A minibinder paired with a strand of an LPS-assembly lipoprotein

The starting design, a 77-residue minibinder, lay with its first strand alongside a strand of the target, an LPS-assembly lipoprotein from Hyphomicrobiales. All structures and binding effects here were computed, and none was measured.

Target sequence: MMLTACGFEPMYAERTGTPPAGTPGQGGGVQSDMSGTRVATIQDRVGQMLRNQLIDRLNPQGEPATPLYYLTVRLNEQKDEVLTRSDQFSTATNLRLNADYDIRDPQGNVLTTGYSRAITRYNTLQSQYGTIAAEDNARERASREVADDIRAKLAVFYAHRRGL

Starting binder sequence: SERAVKARVIALVLELEGRPGVEAIAIRLTVFNDGRIIYTVIVEITDPNGRKSRRRWVVAYDEATDELTVTDIKDLN

Binder residues I25, I27, L29, V31 and N33 formed backbone hydrogen bonds with target L83, E81, K79, E77 and L75, respectively. Between them, binder R28 made a salt bridge with target D80, while T30 and F32 rested against target N76. From the binder's first helix, E2 and K6 formed salt bridges with target K79 and E81. Each step mutated the running best, initially this design.

The first step, E to R at binder position 2, ranked lower. The helical glutamate had paired with target K79, despite lying near the like-charged E135. With arginine, no binding arrangement was reliably predicted, plausibly because attraction to K79 had become repulsion.

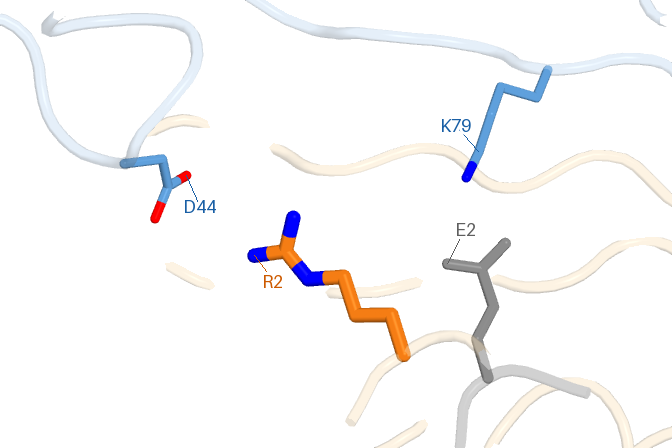
E to R at position 2 near target D44 and K79, with the old side chain gray, the new one orange and target residues blue. Throughout, dashed lines are the polar contacts of just the one model drawn; the text goes by what most predictions agree on, which may be fewer bonds.

E to D at position 2, with N to V at loop position 33, scored far below the start. The binder's placement became uncertain. Aspartate might have been too short to reach target K79, or branched valine might have disturbed the backbone bond to target L75.

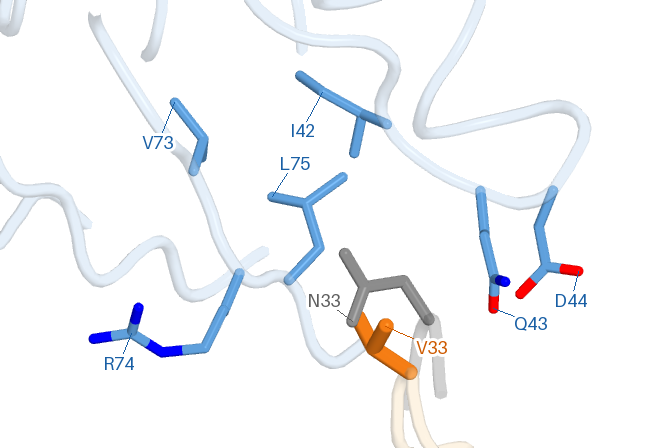
N to V at position 33 beside target Q43, D44 and L75.

Predicted affinity fell with A to K at position 26 and D to R at position 34. On the strand, alanine had only grazed target E81 and L83, whereas lysine lay against D80. In the loop, arginine brushed target Q43 and D44, much as aspartate had brushed D44. Neither new positive charge found a salt bridge, but the contacts left the decline unexplained.

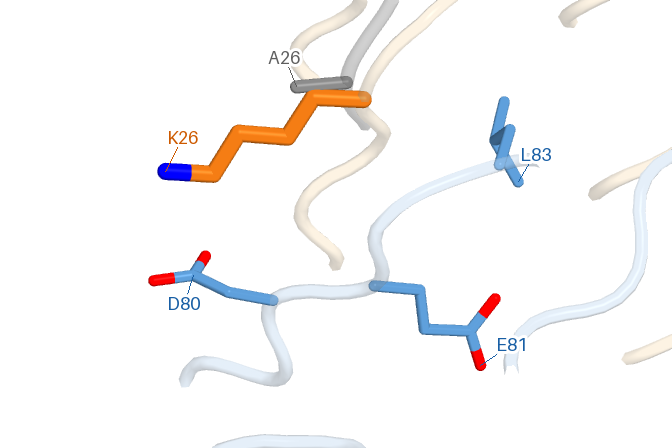
A to K at position 26 with target D80, E81 and L83.

Combining R to K at position 28, N to S at 33 and I to V at 73 was predicted to be deleterious. Lysine still rested on target Q78 and D80 but lost the salt bridge, a possible cause. Serine gave up contact with target Q43 and added a hydrogen bond to the L75 backbone. Position 73 made no lasting target contact.

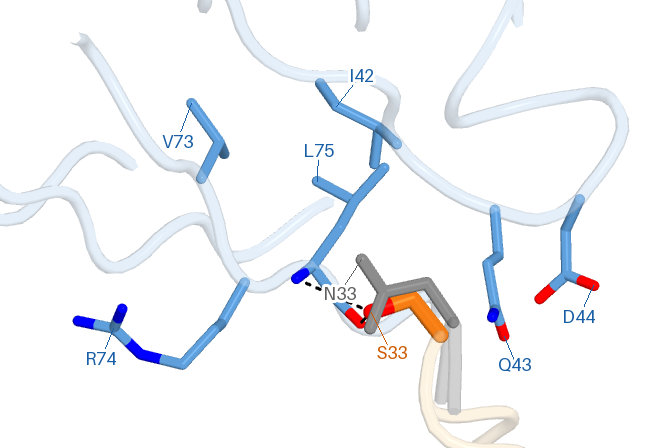
N to S at position 33 among target Q43, R74 and L75.

K to R at position 6 was predicted to be neutral, so the start remained the running best. Arginine preserved the helix's salt bridge with target E81 and also hydrogen-bonded to the Q88 backbone, while binder I27 settled against E81. The additions brought no evident gain, suggesting that either positive side chain sufficed.

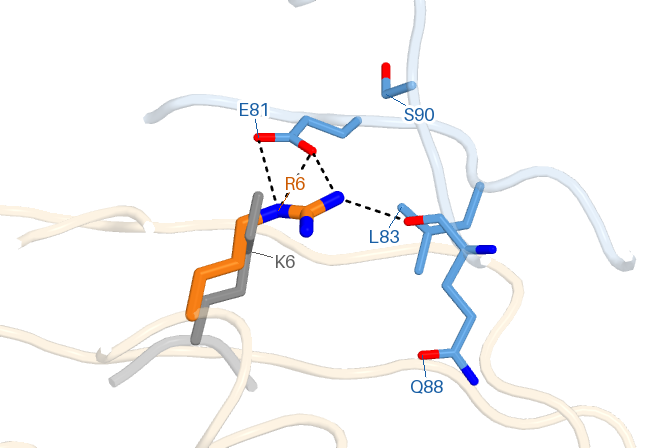
K to R at position 6 with target E81 and Q88.

The next step, I to L at position 27, L to R at 29 and V to T at 31, ranked higher and became the running best. These strand residues kept their backbone bonds to target E81, K79 and E77, and leucine lay on L83 as isoleucine had. Arginine even brought a like charge near target K79. The contacts did not reveal the source of the gain.

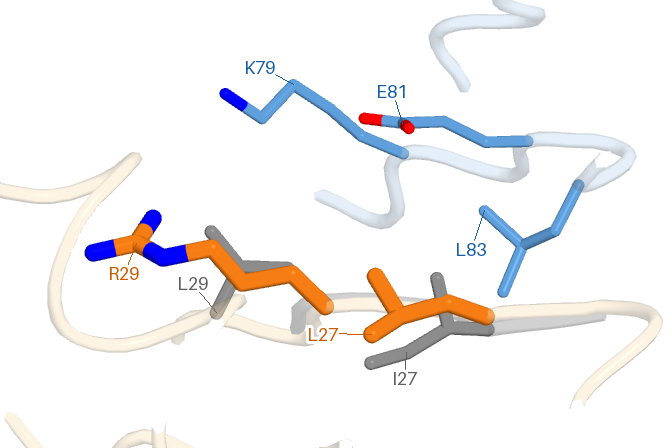
I to L at position 27 and L to R at 29, opposite target K79, E81 and L83.

With R to K at position 28, T to V at 31 and N to S at 33, predicted affinity fell sharply. No dependable complex emerged. The mutated residues had held target D80, E77 and L75, and the salt bridge to D80 was a reasonable suspect, since lysine had failed to keep it before.

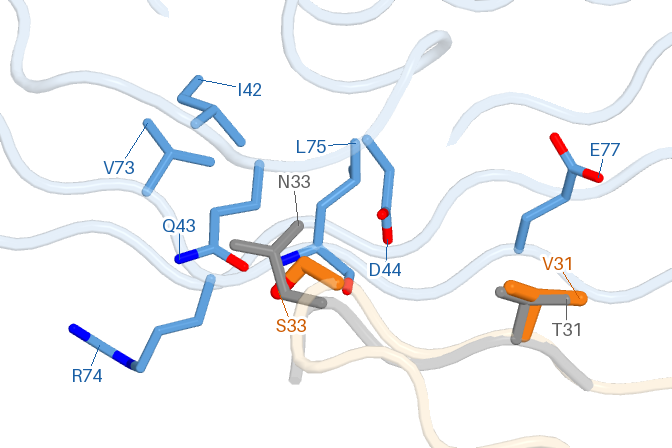
N to S at position 33 and T to V at 31, overlaid on the earlier pose near target L75 and E77.

T to V at position 31, W to Y at 57 and V to I at 59 scored level with the running best and were not kept. Valine maintained the backbone bond to target E77, and the other positions, on the third strand, had no persistent target contact. Binder N33 gained contact with target R74 as F32 left N76. Threonine's hydroxyl appeared dispensable in this combination.

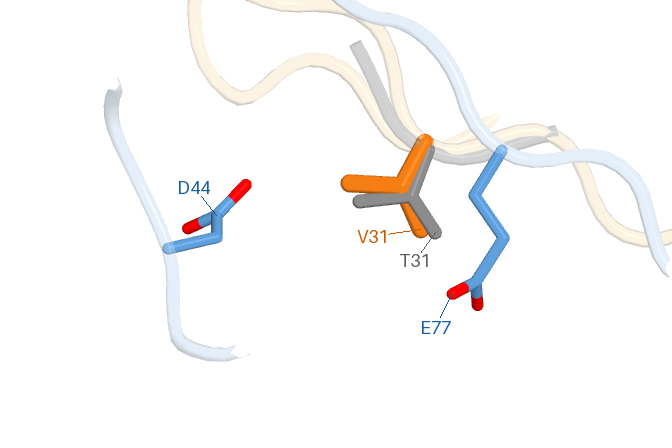
T to V at position 31 with target D44 and E77.

On its own, R to K at position 28 ranked far lower. Arginine had lain across target Q78 and D80, bridging to the latter despite nearby R96. With lysine, the binder could not be placed reliably. Since the charge was unchanged, the longer reach and broad hydrogen-bonding head of arginine probably mattered.

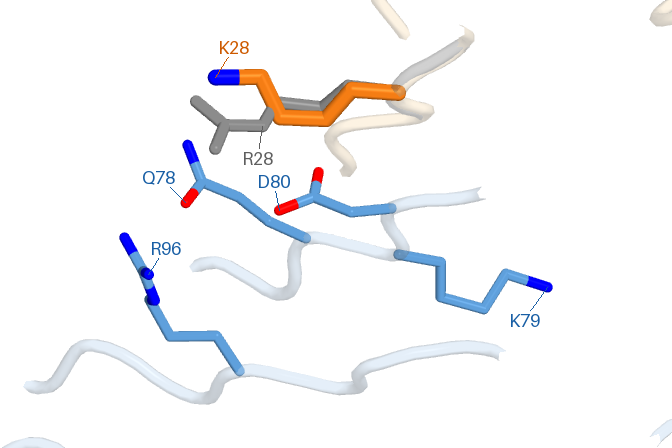
R to K at position 28, overlaid on the earlier pose with target Q78, D80 and R96.

K to H at position 6, R to K at 28 and T to M at 31 together scored far below the running best. The binding geometry was again unresolved. Mostly uncharged histidine might have weakened the pairing with target E81, and methionine's effect opposite E77 was unknown, but lysine at 28 had already produced such a loss alone.

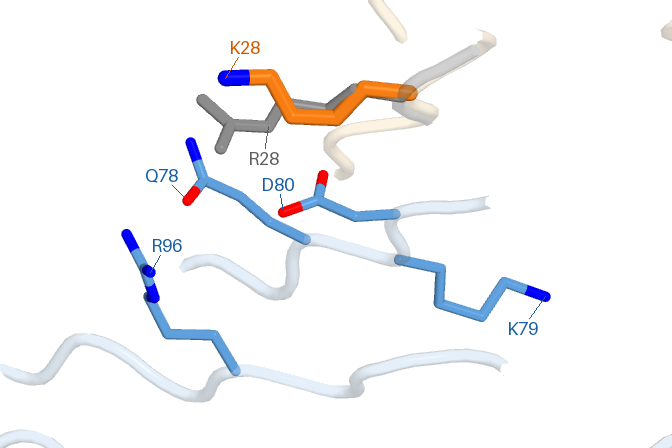
R to K at position 28, placed on the earlier pose beside target Q78, K79 and D80.

Predicted affinity rose with R to L at position 29 and N to S at 33, and both were carried forward. Leucine kept the backbone bond to target K79 while removing the neighboring positive charge. Serine retained the loop's hold on target L75 and added a hydrogen bond to its backbone. Either could have helped, and serine's earlier poor showings had both included lysine at 28.

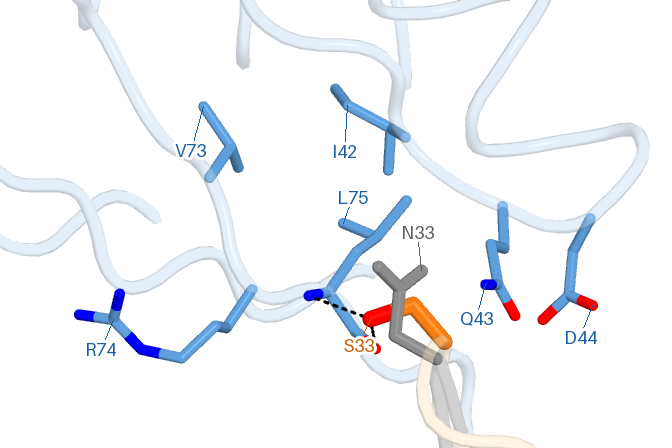
N to S at position 33 next to target V73, R74 and L75.

L to R at position 27 was predicted to be strongly deleterious. Leucine had paired with the backbone of target E81 and lain against L83, whereas the arginine variant had no trustworthy placement. A charged group probably suited this hydrophobic contact poorly.

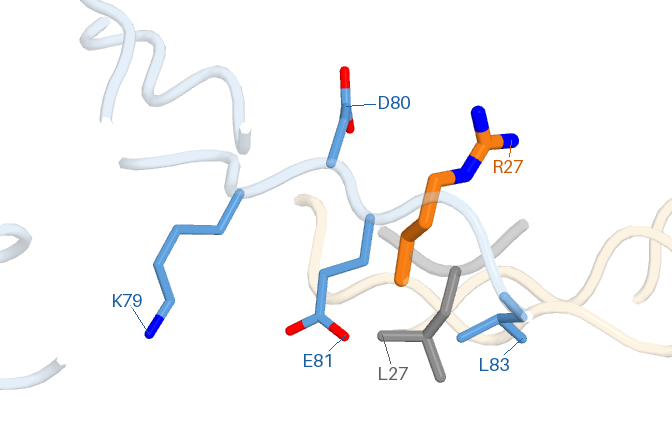
L to R at position 27, overlaid on the earlier pose with target E81 and L83.

A to F at position 26 was predicted to be beneficial and entered the running best. Where alanine had scarcely reached target E81 and L83, the ring rested against D80. Its broad, uncharged surface likely improved the fit. Contact with D80 was no guarantee, however, as lysine had also made it in a lower-ranking variant.

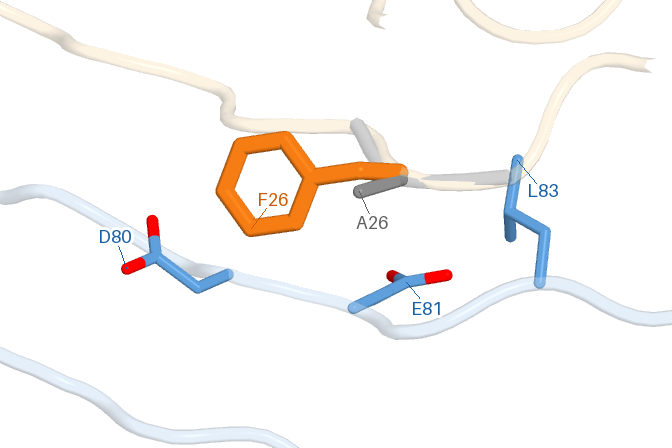
A to F at position 26 alongside target D80, E81 and L83.

The mutation of S to L at position 33 ranked far lower. Leucine touched target I42, Q43 and D44 as well as L75, and binder T30 gained a hydrogen bond to target Q78, but the hydrogen bonds to L75 vanished. The bulky nonpolar side chain apparently displaced the end of the strand pairing.

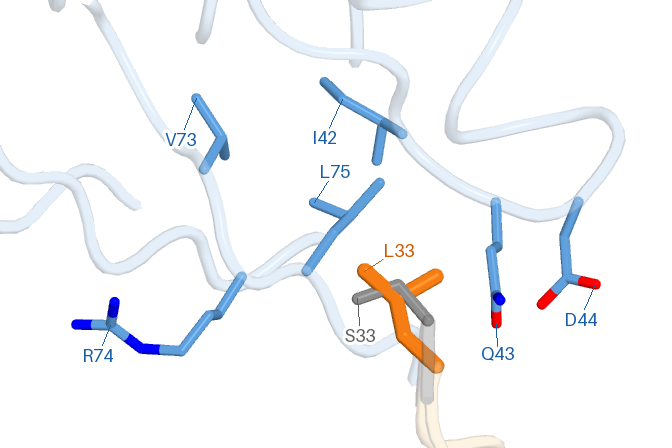
S to L at position 33 with target I42, Q43, D44 and L75.

Predicted affinity fell steeply after F to I at position 26, L to N at 27 and L to M at 29. No convincing bound structure remained. The ring against target D80 and the hydrophobic partner of L83 had both gone, and the residue opposite K79 had changed, so their effects could not be separated.

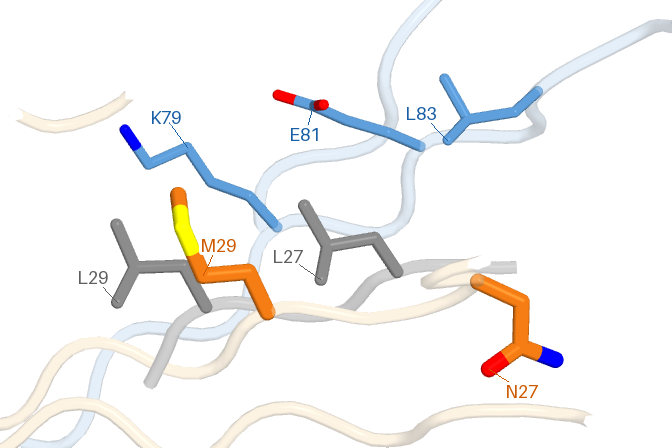
L to N at position 27 and L to M at 29, overlaid on the earlier pose near target K79, E81 and L83.

I to L at position 25 with F to V at 26 scored far below the running best. Leucine kept the backbone bond to target L83, but valine lost the contact with D80 and only skimmed E81 and L83. Losing the ring probably contributed, although position 25 could have shared responsibility.

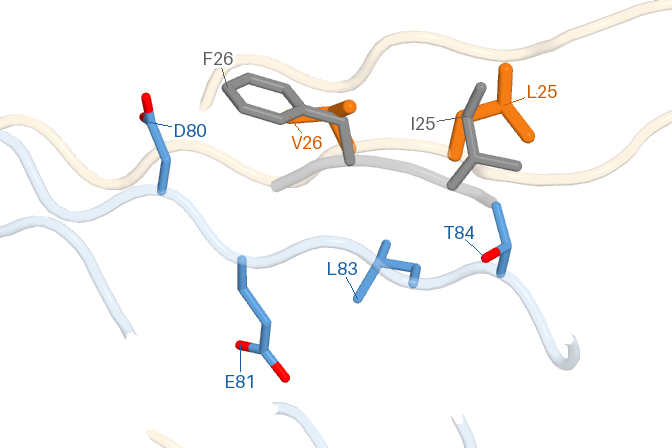
I to L at position 25 and F to V at 26, with target D80, E81 and L83.

The best design overall carried A to F at position 26, I to L at 27, V to T at 31 and N to S at 33. It ranked far above the start, and its interface was predicted with confidence.

Final binder sequence: SERAVKARVIALVLELEGRPGVEAIFLRLTTFSDGRIIYTVIVEITDPNGRKSRRRWVVAYDEATDELTVTDIKDLN

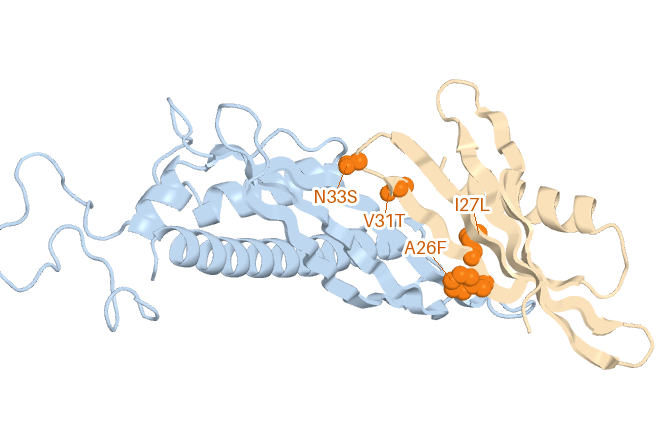
The final complex, with the target pale blue, the binder pale orange and side chains differing from the start as orange spheres.

Against this target, the predictions favored unbroken backbone pairing from binder positions 25, 27, 29, 31 and 33 to the strand spanning target L75 to L83. They preferred arginine at 28 and phenylalanine at 26 against target D80, a hydrophobic residue at 27 against L83, and a small polar residue at 33 beside L75. Leucine at 29 and threonine or valine at 31 were compatible, though never tested singly. On the helix, glutamate at 2 suited target K79, and lysine or arginine at 6 suited E81. The predictions argued against arginine at 2 or 27, lysine at 28, and leucine at 33, whose wider contact came at the expense of the strand's hydrogen bonds.